A binder that covers greasy side chains must also accommodate the charges beside them, which are costly to strip of water. That is the problem posed by this nucleotidyltransferase family protein from Noviherbaspirillum, where methionines and leucines mingle with aspartates and arginines across a largely helical site. Nothing here is measured: all structures and outcomes come from computation.

Target: MALPSTTKAEMLIRADMWRMDCLDVVKNAGLPDWMIVAGFVRNLIWDHLHDRDVYTPLNDVDVAYFDPIDLSADTEQRIESHLRSFRPAIRWQVRNQARMHLRNGHPPYQSSADAISYYPELPTCIGVRLAGNNAVEIIAPHGMEHCWAHTIRPNPKTGYPNSVVRERAKNKRWLDIWPALQIEEENAV

Starting minibinder, 63 residues: QDEDEEERRELIQFFIRNFAKMNKEEAKNEEDFEALLKEYLKNGYFDFDFDEVLDEFRYFFSI

The two are predicted to dock like this:
Amino acid sequence: MALPSTTKAEMLIRADMWRMDCLDVVKNAGLPDWMIVAGFVRNLIWDHLHDRDVYTPLNDVDVAYFDPIDLSADTEQRIESHLRSFRPAIRWQVRNQARMHLRNGHPPYQSSADAISYYPELPTCIGVRLAGNNAVEIIAPHGMEHCWAHTIRPNPKTGYPNSVVRERAKNKRWLDIWPALQIEEENAV
Amino acid sequence: QDEDEEERRELIQFFIRNFAKMNKEEAKNEEDFEALLKEYLKNGYFDFDFDEVLDEFRYFFSI
């Protein structure tokens, strides 16, 4: 029987003790509307699709939260320092999505989920959090199918040209690490 | 009922297979994995029956 895409992603996260530890640490920070986003889930699914024996290390752990009341960058830095005090080997990047729209040139975001819906590639538009009962909750504003596909689709919501996605993939060495993937043409005729 | 149990069993098997693969740096043998799994299940990350997961785990390592 084929498992649903969302259920498989939740189980992959639950099976990864390192990722679950990251989620537990961030949950205990008590951030409003928080999730760990982008490569945290995306890379795990791509490793699984390639049947990896050794998972690809993450360069960063990207934490999104949404607090429209406290927009201070100092608060982000204090949260990063707090997370680092528990896990000093992890490169935490904490960003309050309530202030990121100006930096990104987007309309004001309504939530962390809204903010990640603007990421450059559809498989990058994904996050995960622990609910109050410690259930793993996947947040995928454009659905999960893009994460399981072997084709990396640019996000049509943002209007980024394929050259941006190709440059990101080249710099991150995605097609070297995950050779079964390919980047889709945004304007196929 | 029977379809729900099959899906549940497939989920547990999927979890166990990936748990063993992803955490092999933490455990060197079946005994270490079982101990790790028992401690992990106590943390409440799952809504599965403890004995059911353990039975599937032991089957996985027997094959």

Mutations always refer to the binder, and target residues are marked as such. Each trial modifies the current lead, initially the starting design, and its mutations are dropped unless it takes over.

## Trial 1

The starting design has no reliable placement, so the partners of its loop residue D47 are unknown. Is binding gained or reduced with D47T?

Prediction: Reduced. The variant cannot be placed reliably either, leaving no contacts to explain the result.

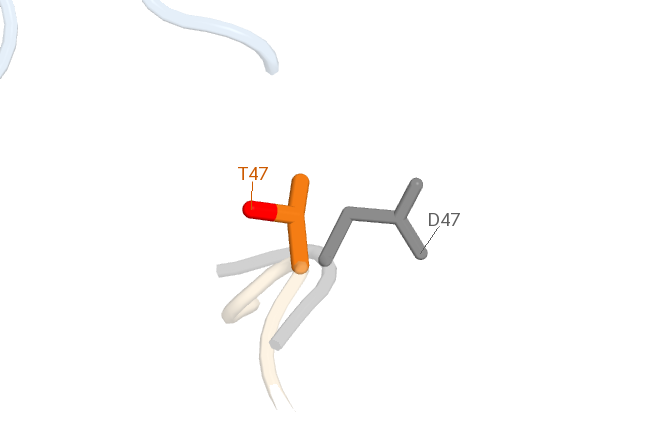
D47T, with no target residue near enough to draw; close-ups show old side chains in gray, new ones in orange and target residues in blue. Each close-up shows one of several predicted models, with close polar atoms joined by dashes; the text follows the consensus of the predictions, so the two can differ.

## Trial 2

E7 and M22 lie in helix 1 and Y45 in a loop, all without known partners. What is expected of E7L+M22R+Y45W relative to the current lead?

Prediction: Likely much improved, and this becomes the current lead. L7 meets target L3, while W45 rests on target M20, D24 and N134. R22 lies against target D16, L44 and Y55 and forms salt bridges with target D16 and D47, though close to the target's positive R19. Added nonpolar surface and charge pairing could both help.

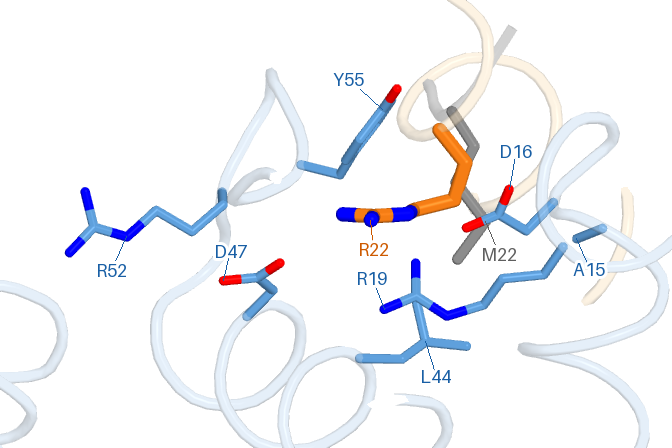
M22R among target D16, R19, L44, D47 and Y55.

## Trial 3

R22 holds those salt bridges, E25 in helix 1 grazes target V54, and K42 in helix 2 has no lasting partner. Does R22I+E25P+K42E bind less or more avidly than the current lead?

Prediction: Far less avidly. I22 touches target A15, D16 and Y55 without salt bridges, and binder K21 reaches target D51. P25 and E42 stay clear of the target. Proline may disturb the helix, but any of these mutations could contribute.

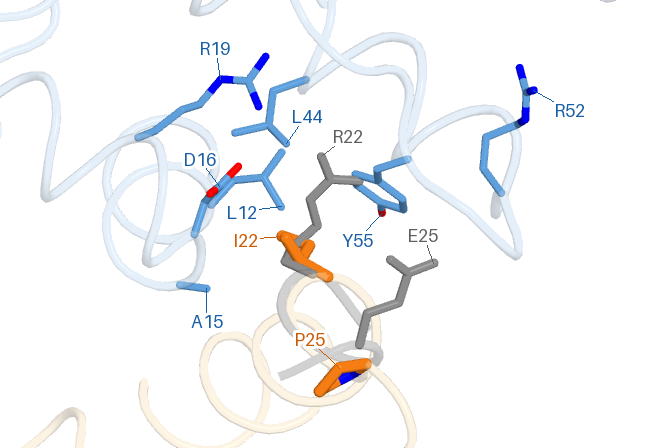
R22I and E25P, with target A15, D16 and Y55.

## Trial 4

N18 in helix 1 touches target L12 and hydrogen-bonds to target H48, R22 pairs with the aspartates, and L36 in helix 2 contacts target M17. With N18D+R22S+L36Q, is binding tightened or loosened?

Prediction: Greatly loosened, by the look of it, with no dependable pose. A new charge beside leucine, a shortened residue 22 and a polar group against methionine are all plausible costs.

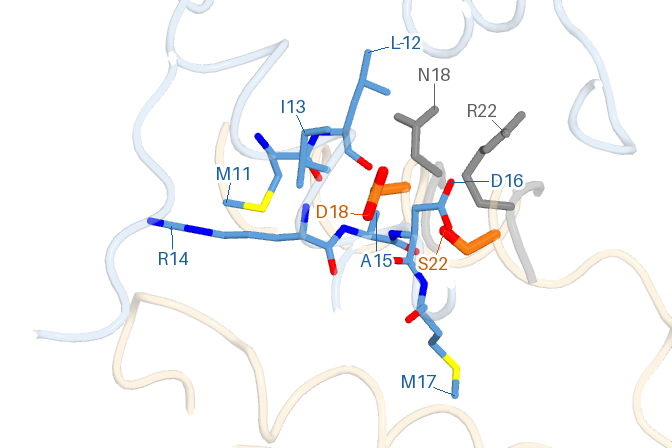
R22S and N18D, overlaid on the earlier pose near target L12, A15 and D16.

## Trial 5

L11 in helix 1 touches target L3 and M11, N43 in helix 2 brushes target N134, and the terminal I63 has no regular contact. Does L11A+N43K+I63Q leave binding better or worse?

Prediction: Better, and all these mutations carry forward. A11 keeps only target M11, while K43 and Q63 find no lasting partner. A smaller residue 11 might let the helix settle closer, but the contacts do not explain the gain.

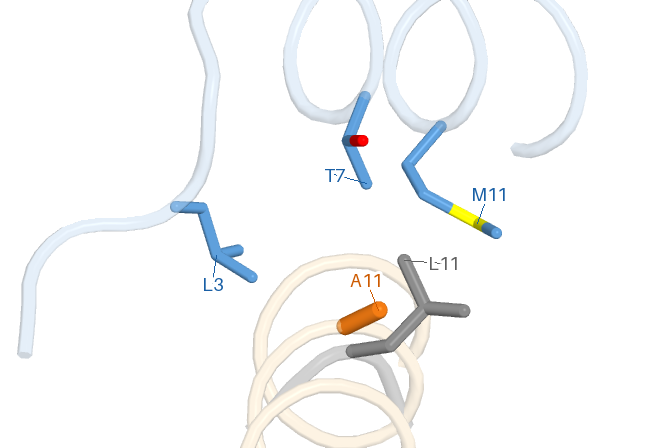
L11A beside target L3, T7 and M11.

## Trial 6

F19 in helix 1 lies on target A15 and M17, R22 pairs with target D16, and W45 covers target M20, D24 and N134. Is F19R+R22I+W45T beneficial, detrimental or neutral?

Prediction: Strongly detrimental, and the binder can no longer be placed with confidence. Giving up both aromatic rings probably removes much nonpolar packing, and arginine seems a poor match for alanine and methionine.

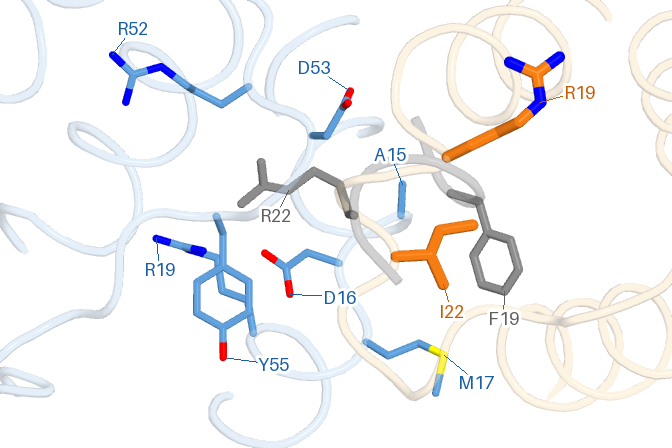
R22I and F19R, superimposed on the earlier pose by target A15, D16 and M17.

## Trial 7

R22 still touches target D16, L44 and Y55, pairing with the aspartate but sitting near target R19. Is binding gained or reduced with R22I alone?

Prediction: Gained, making this the current lead. I22 nestles against target A15, D16 and Y55. Binder K21 now contacts target D51 and Y55 and hydrogen-bonds to the target R52 backbone, although some packing on target M11 and M17 is lost. Relief from like-charge repulsion and a better-placed K21 may outweigh the lost salt bridge. The accompanying mutations now look responsible for trials 3 and 6, though trial 3 had a different background.

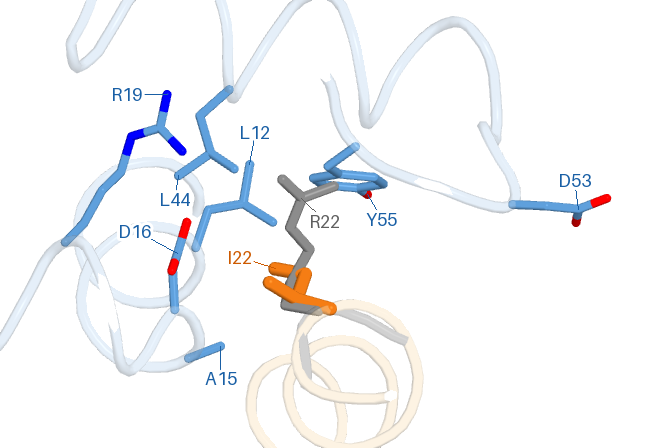
R22I with target A15, D16, R19 and Y55.

## Trial 8

F14 in helix 1 sits among target L3, K8, M11, L12 and H48. The terminal Q1 and helix 3's D55 have no steady partners. What is expected of Q1M+F14L+D55N?

Prediction: Likely severely impaired. L14 loses target L12 and H48, while the other mutated residues remain unengaged. Hydrogen bonds from binder N18 to target H48 and from binder Y40 to the target M17 backbone also disappear. Leucine probably underfills the space the ring occupies.

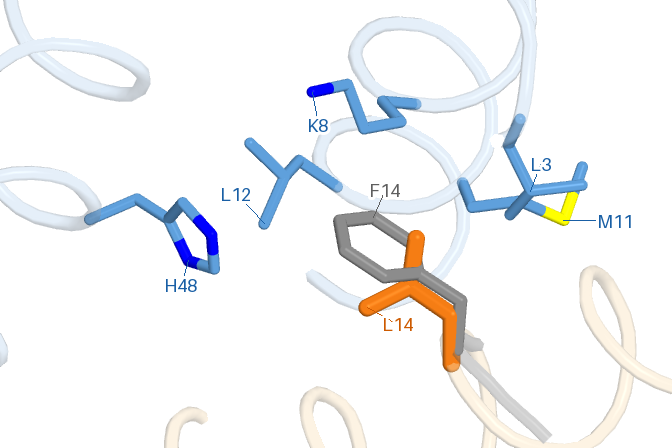
F14L amid target L3, K8, M11, L12 and H48.

## Trial 9

E6 in helix 1 has no regular partner, F14 fills its pocket, and binder D47 forms a salt bridge with target R14. Does E6R+F14L+D47T bind less or more avidly?

Prediction: Less avidly. L14 retains only target K8 and M11, and T47 merely skims target R14. R6 gains a hydrogen bond to the target M1 backbone, apparently too little to offset the reduced packing and missing charge pair.

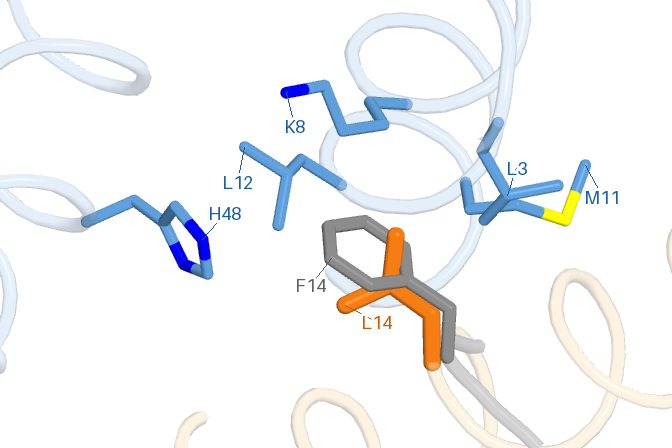
F14L next to target K8, M11, L12 and H48.

## Trial 10

K21 in helix 1 forms a salt bridge with target D51, and L36 touches target M17. Y40 in helix 2 lies against target R14 and M17, hydrogen-bonding to their backbones. With K21A+L36I+Y40E, is binding tightened or loosened?

Prediction: Sharply loosened, it seems, and no credible pose remains. Alanine cannot pair with aspartate, and glutamate can neither mimic tyrosine's ring nor donate its hydrogen bond. The individual costs are unresolved.

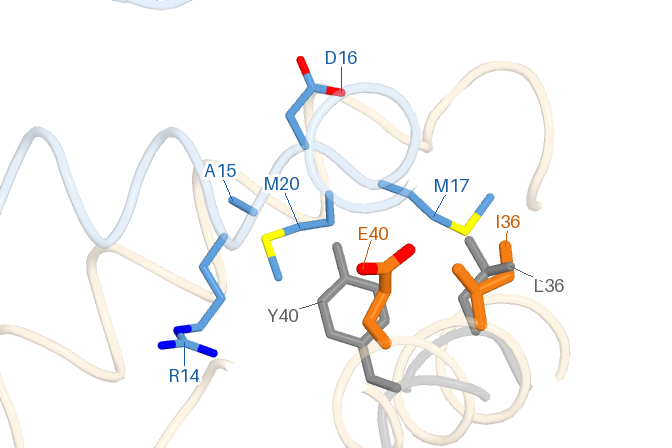
Y40E and L36I, mapped onto the earlier pose beside target R14 and M17.

## Trial 11

F19 touches target A15, L36 target M17, and the loop residue F48 target M11. Does F19L+L36D+F48V leave binding better or worse?

Prediction: Much worse, and the binder sits differently. L19 meets target M17, while D36 and V48 lose touch with the target. Charged or undersized residues probably cover these methionines poorly.

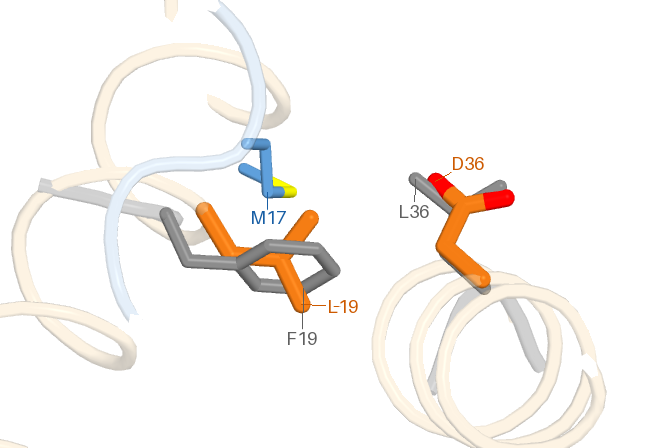
F19L and L36D near target M17, with the old binder overlaid on the new pose.

## Trial 12

F14 occupies its pocket, and K24 in helix 1 grazes target D53. W45 spans target M20, D21 and D24, its backbone hydrogen-bonding to target R14. Is F14Y+K24H+W45M beneficial, detrimental or neutral?

Prediction: Strongly detrimental. Y14 hydrogen-bonds to target H48, and H24 to the target D53 backbone. However, M45 loses target D21, and binder Y40 and K43 lose hydrogen bonds to target M17 and N134. Methionine may brace the loop less well than tryptophan, or the added hydroxyl may crowd the pocket.

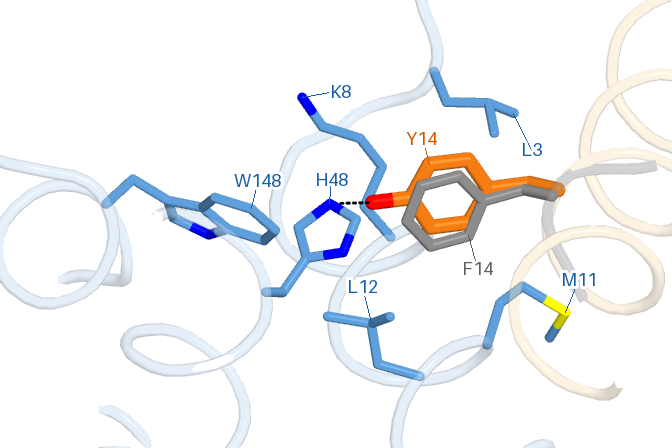
F14Y surrounded by target L3, K8, M11, L12 and H48.

## Trial 13

Y40 grips target R14 and M17, the backbone of loop residue G44 hydrogen-bonds to target N134, and binder D47 pairs with target R14. Is binding gained or reduced with Y40H+G44S+D47M?

Prediction: Greatly reduced, with no trustworthy placement. Histidine lacks tyrosine's reach, serine may resist a bend that glycine allows, and methionine cannot form a salt bridge. Any could be responsible.

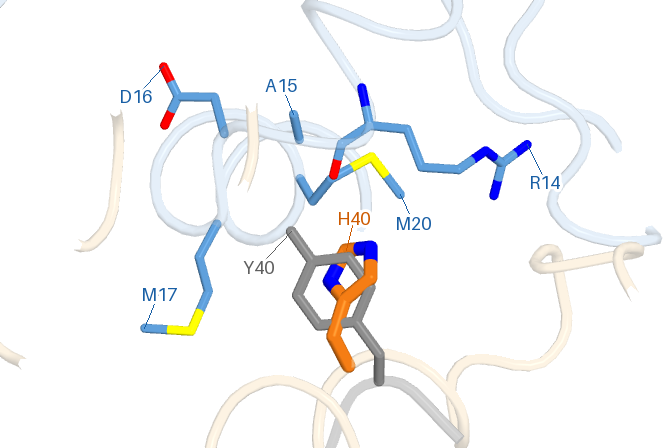
Y40H, set onto the earlier pose near target R14 and M17.

## Trial 14

E3 in helix 1 touches target M1, K43 hydrogen-bonds through its backbone to target N134, and F48 rests on target M11. What is expected of E3R+K43A+F48Y?

Prediction: Likely much impaired. R3 and A43 disengage, while Y48 keeps target M11. Binder Y40 also loses its hydrogen bond to target M17. These small shifts do not clearly account for so large a drop.

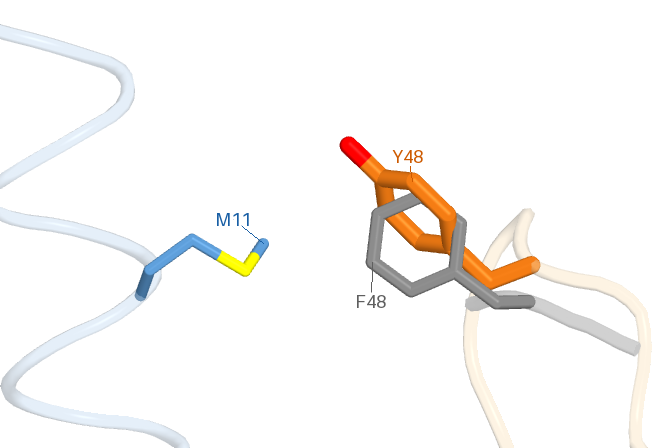
F48Y beside target M11.

## Trial 15

K21 engages target D51, R52 and Y55, W45 spans target M20, D21 and D24, and F48 covers target M11. Does K21R+W45I+F48D bind less or more avidly?

Prediction: Far less avidly. R21 forms salt bridges with target D51 and D53, but I45 touches only target R14, D48 has no partner, and the binder's backbone hydrogen bonds to target N134 vanish. Extra charge pairing apparently cannot replace the loop's aromatic packing.

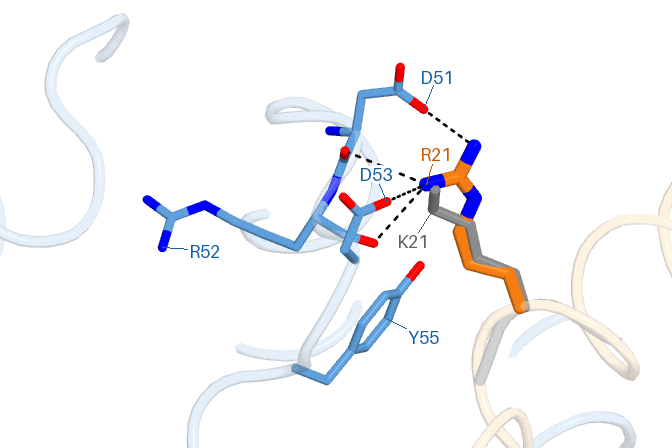
K21R with target D51, R52, D53 and Y55.

## Trial 16

R8 in helix 1 makes no sustained contact with the target. With R8N, is binding tightened or loosened?

Prediction: Loosened, by the look of it. N8 is equally detached, yet binder E26 loses target M17, and Y40 loses its packing on target R14 and its hydrogen bond to target M17. Asparagine favors helices less than arginine, so the effect may be indirect.

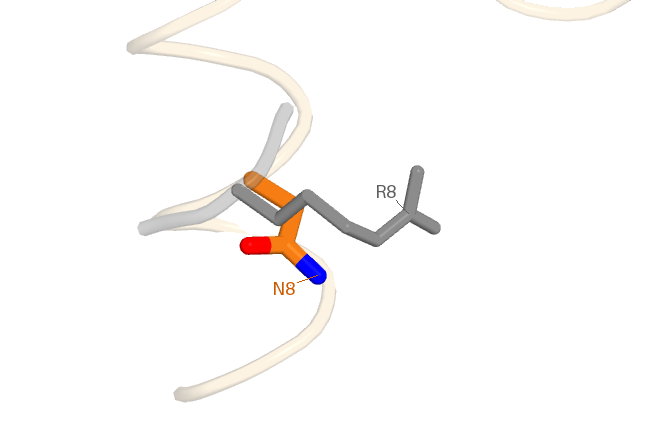
R8N, with no target residue within drawing range.

## What the target wants

The best design comes from trial 7 and carries E7L+L11A+M22I+N43K+Y45W+I63Q. It is predicted to bind far better than the start, with a confidently modelled interface.

Final sequence: QDEDEELRREAIQFFIRNFAKINKEEAKNEEDFEALLKEYLKKGWFDFDFDEVLDEFRYFFSQ

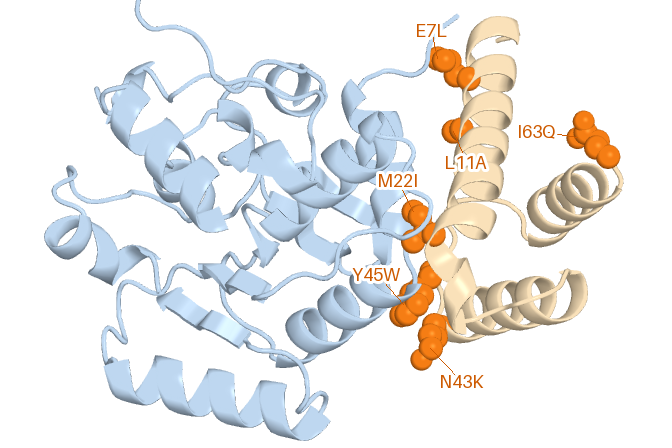
The final complex, with the target pale blue, the binder pale orange and side chains that differ from the start as orange spheres.

The predictions favor nonpolar packing edged with well-placed polar groups. On helix 1, that means L7 against target M1 and L3, a small A11 by target M11, F14 reaching target L12 and H48, and F15 and F19 over target A15. Binder N18 hydrogen-bonds to target H48, and a positive residue 21 pairs with target D51. At position 22, near target R19, isoleucine is preferred to arginine.

Helix 2 and the following loop supply L36 and Y40 around target M17, a broad W45 over target M20, an acidic D47 for target R14, and F48 on target M11. The backbones of K43 and G44 hold target N134.

The predictions discourage shrinking the aromatic residues, putting charges against the methionines, and introducing poor helix formers into helix 1, even away from the interface. Only R22I, R8N and D47T are tested singly, the last without a reliable pose, so the other preferences are inferred from contacts and grouped mutations.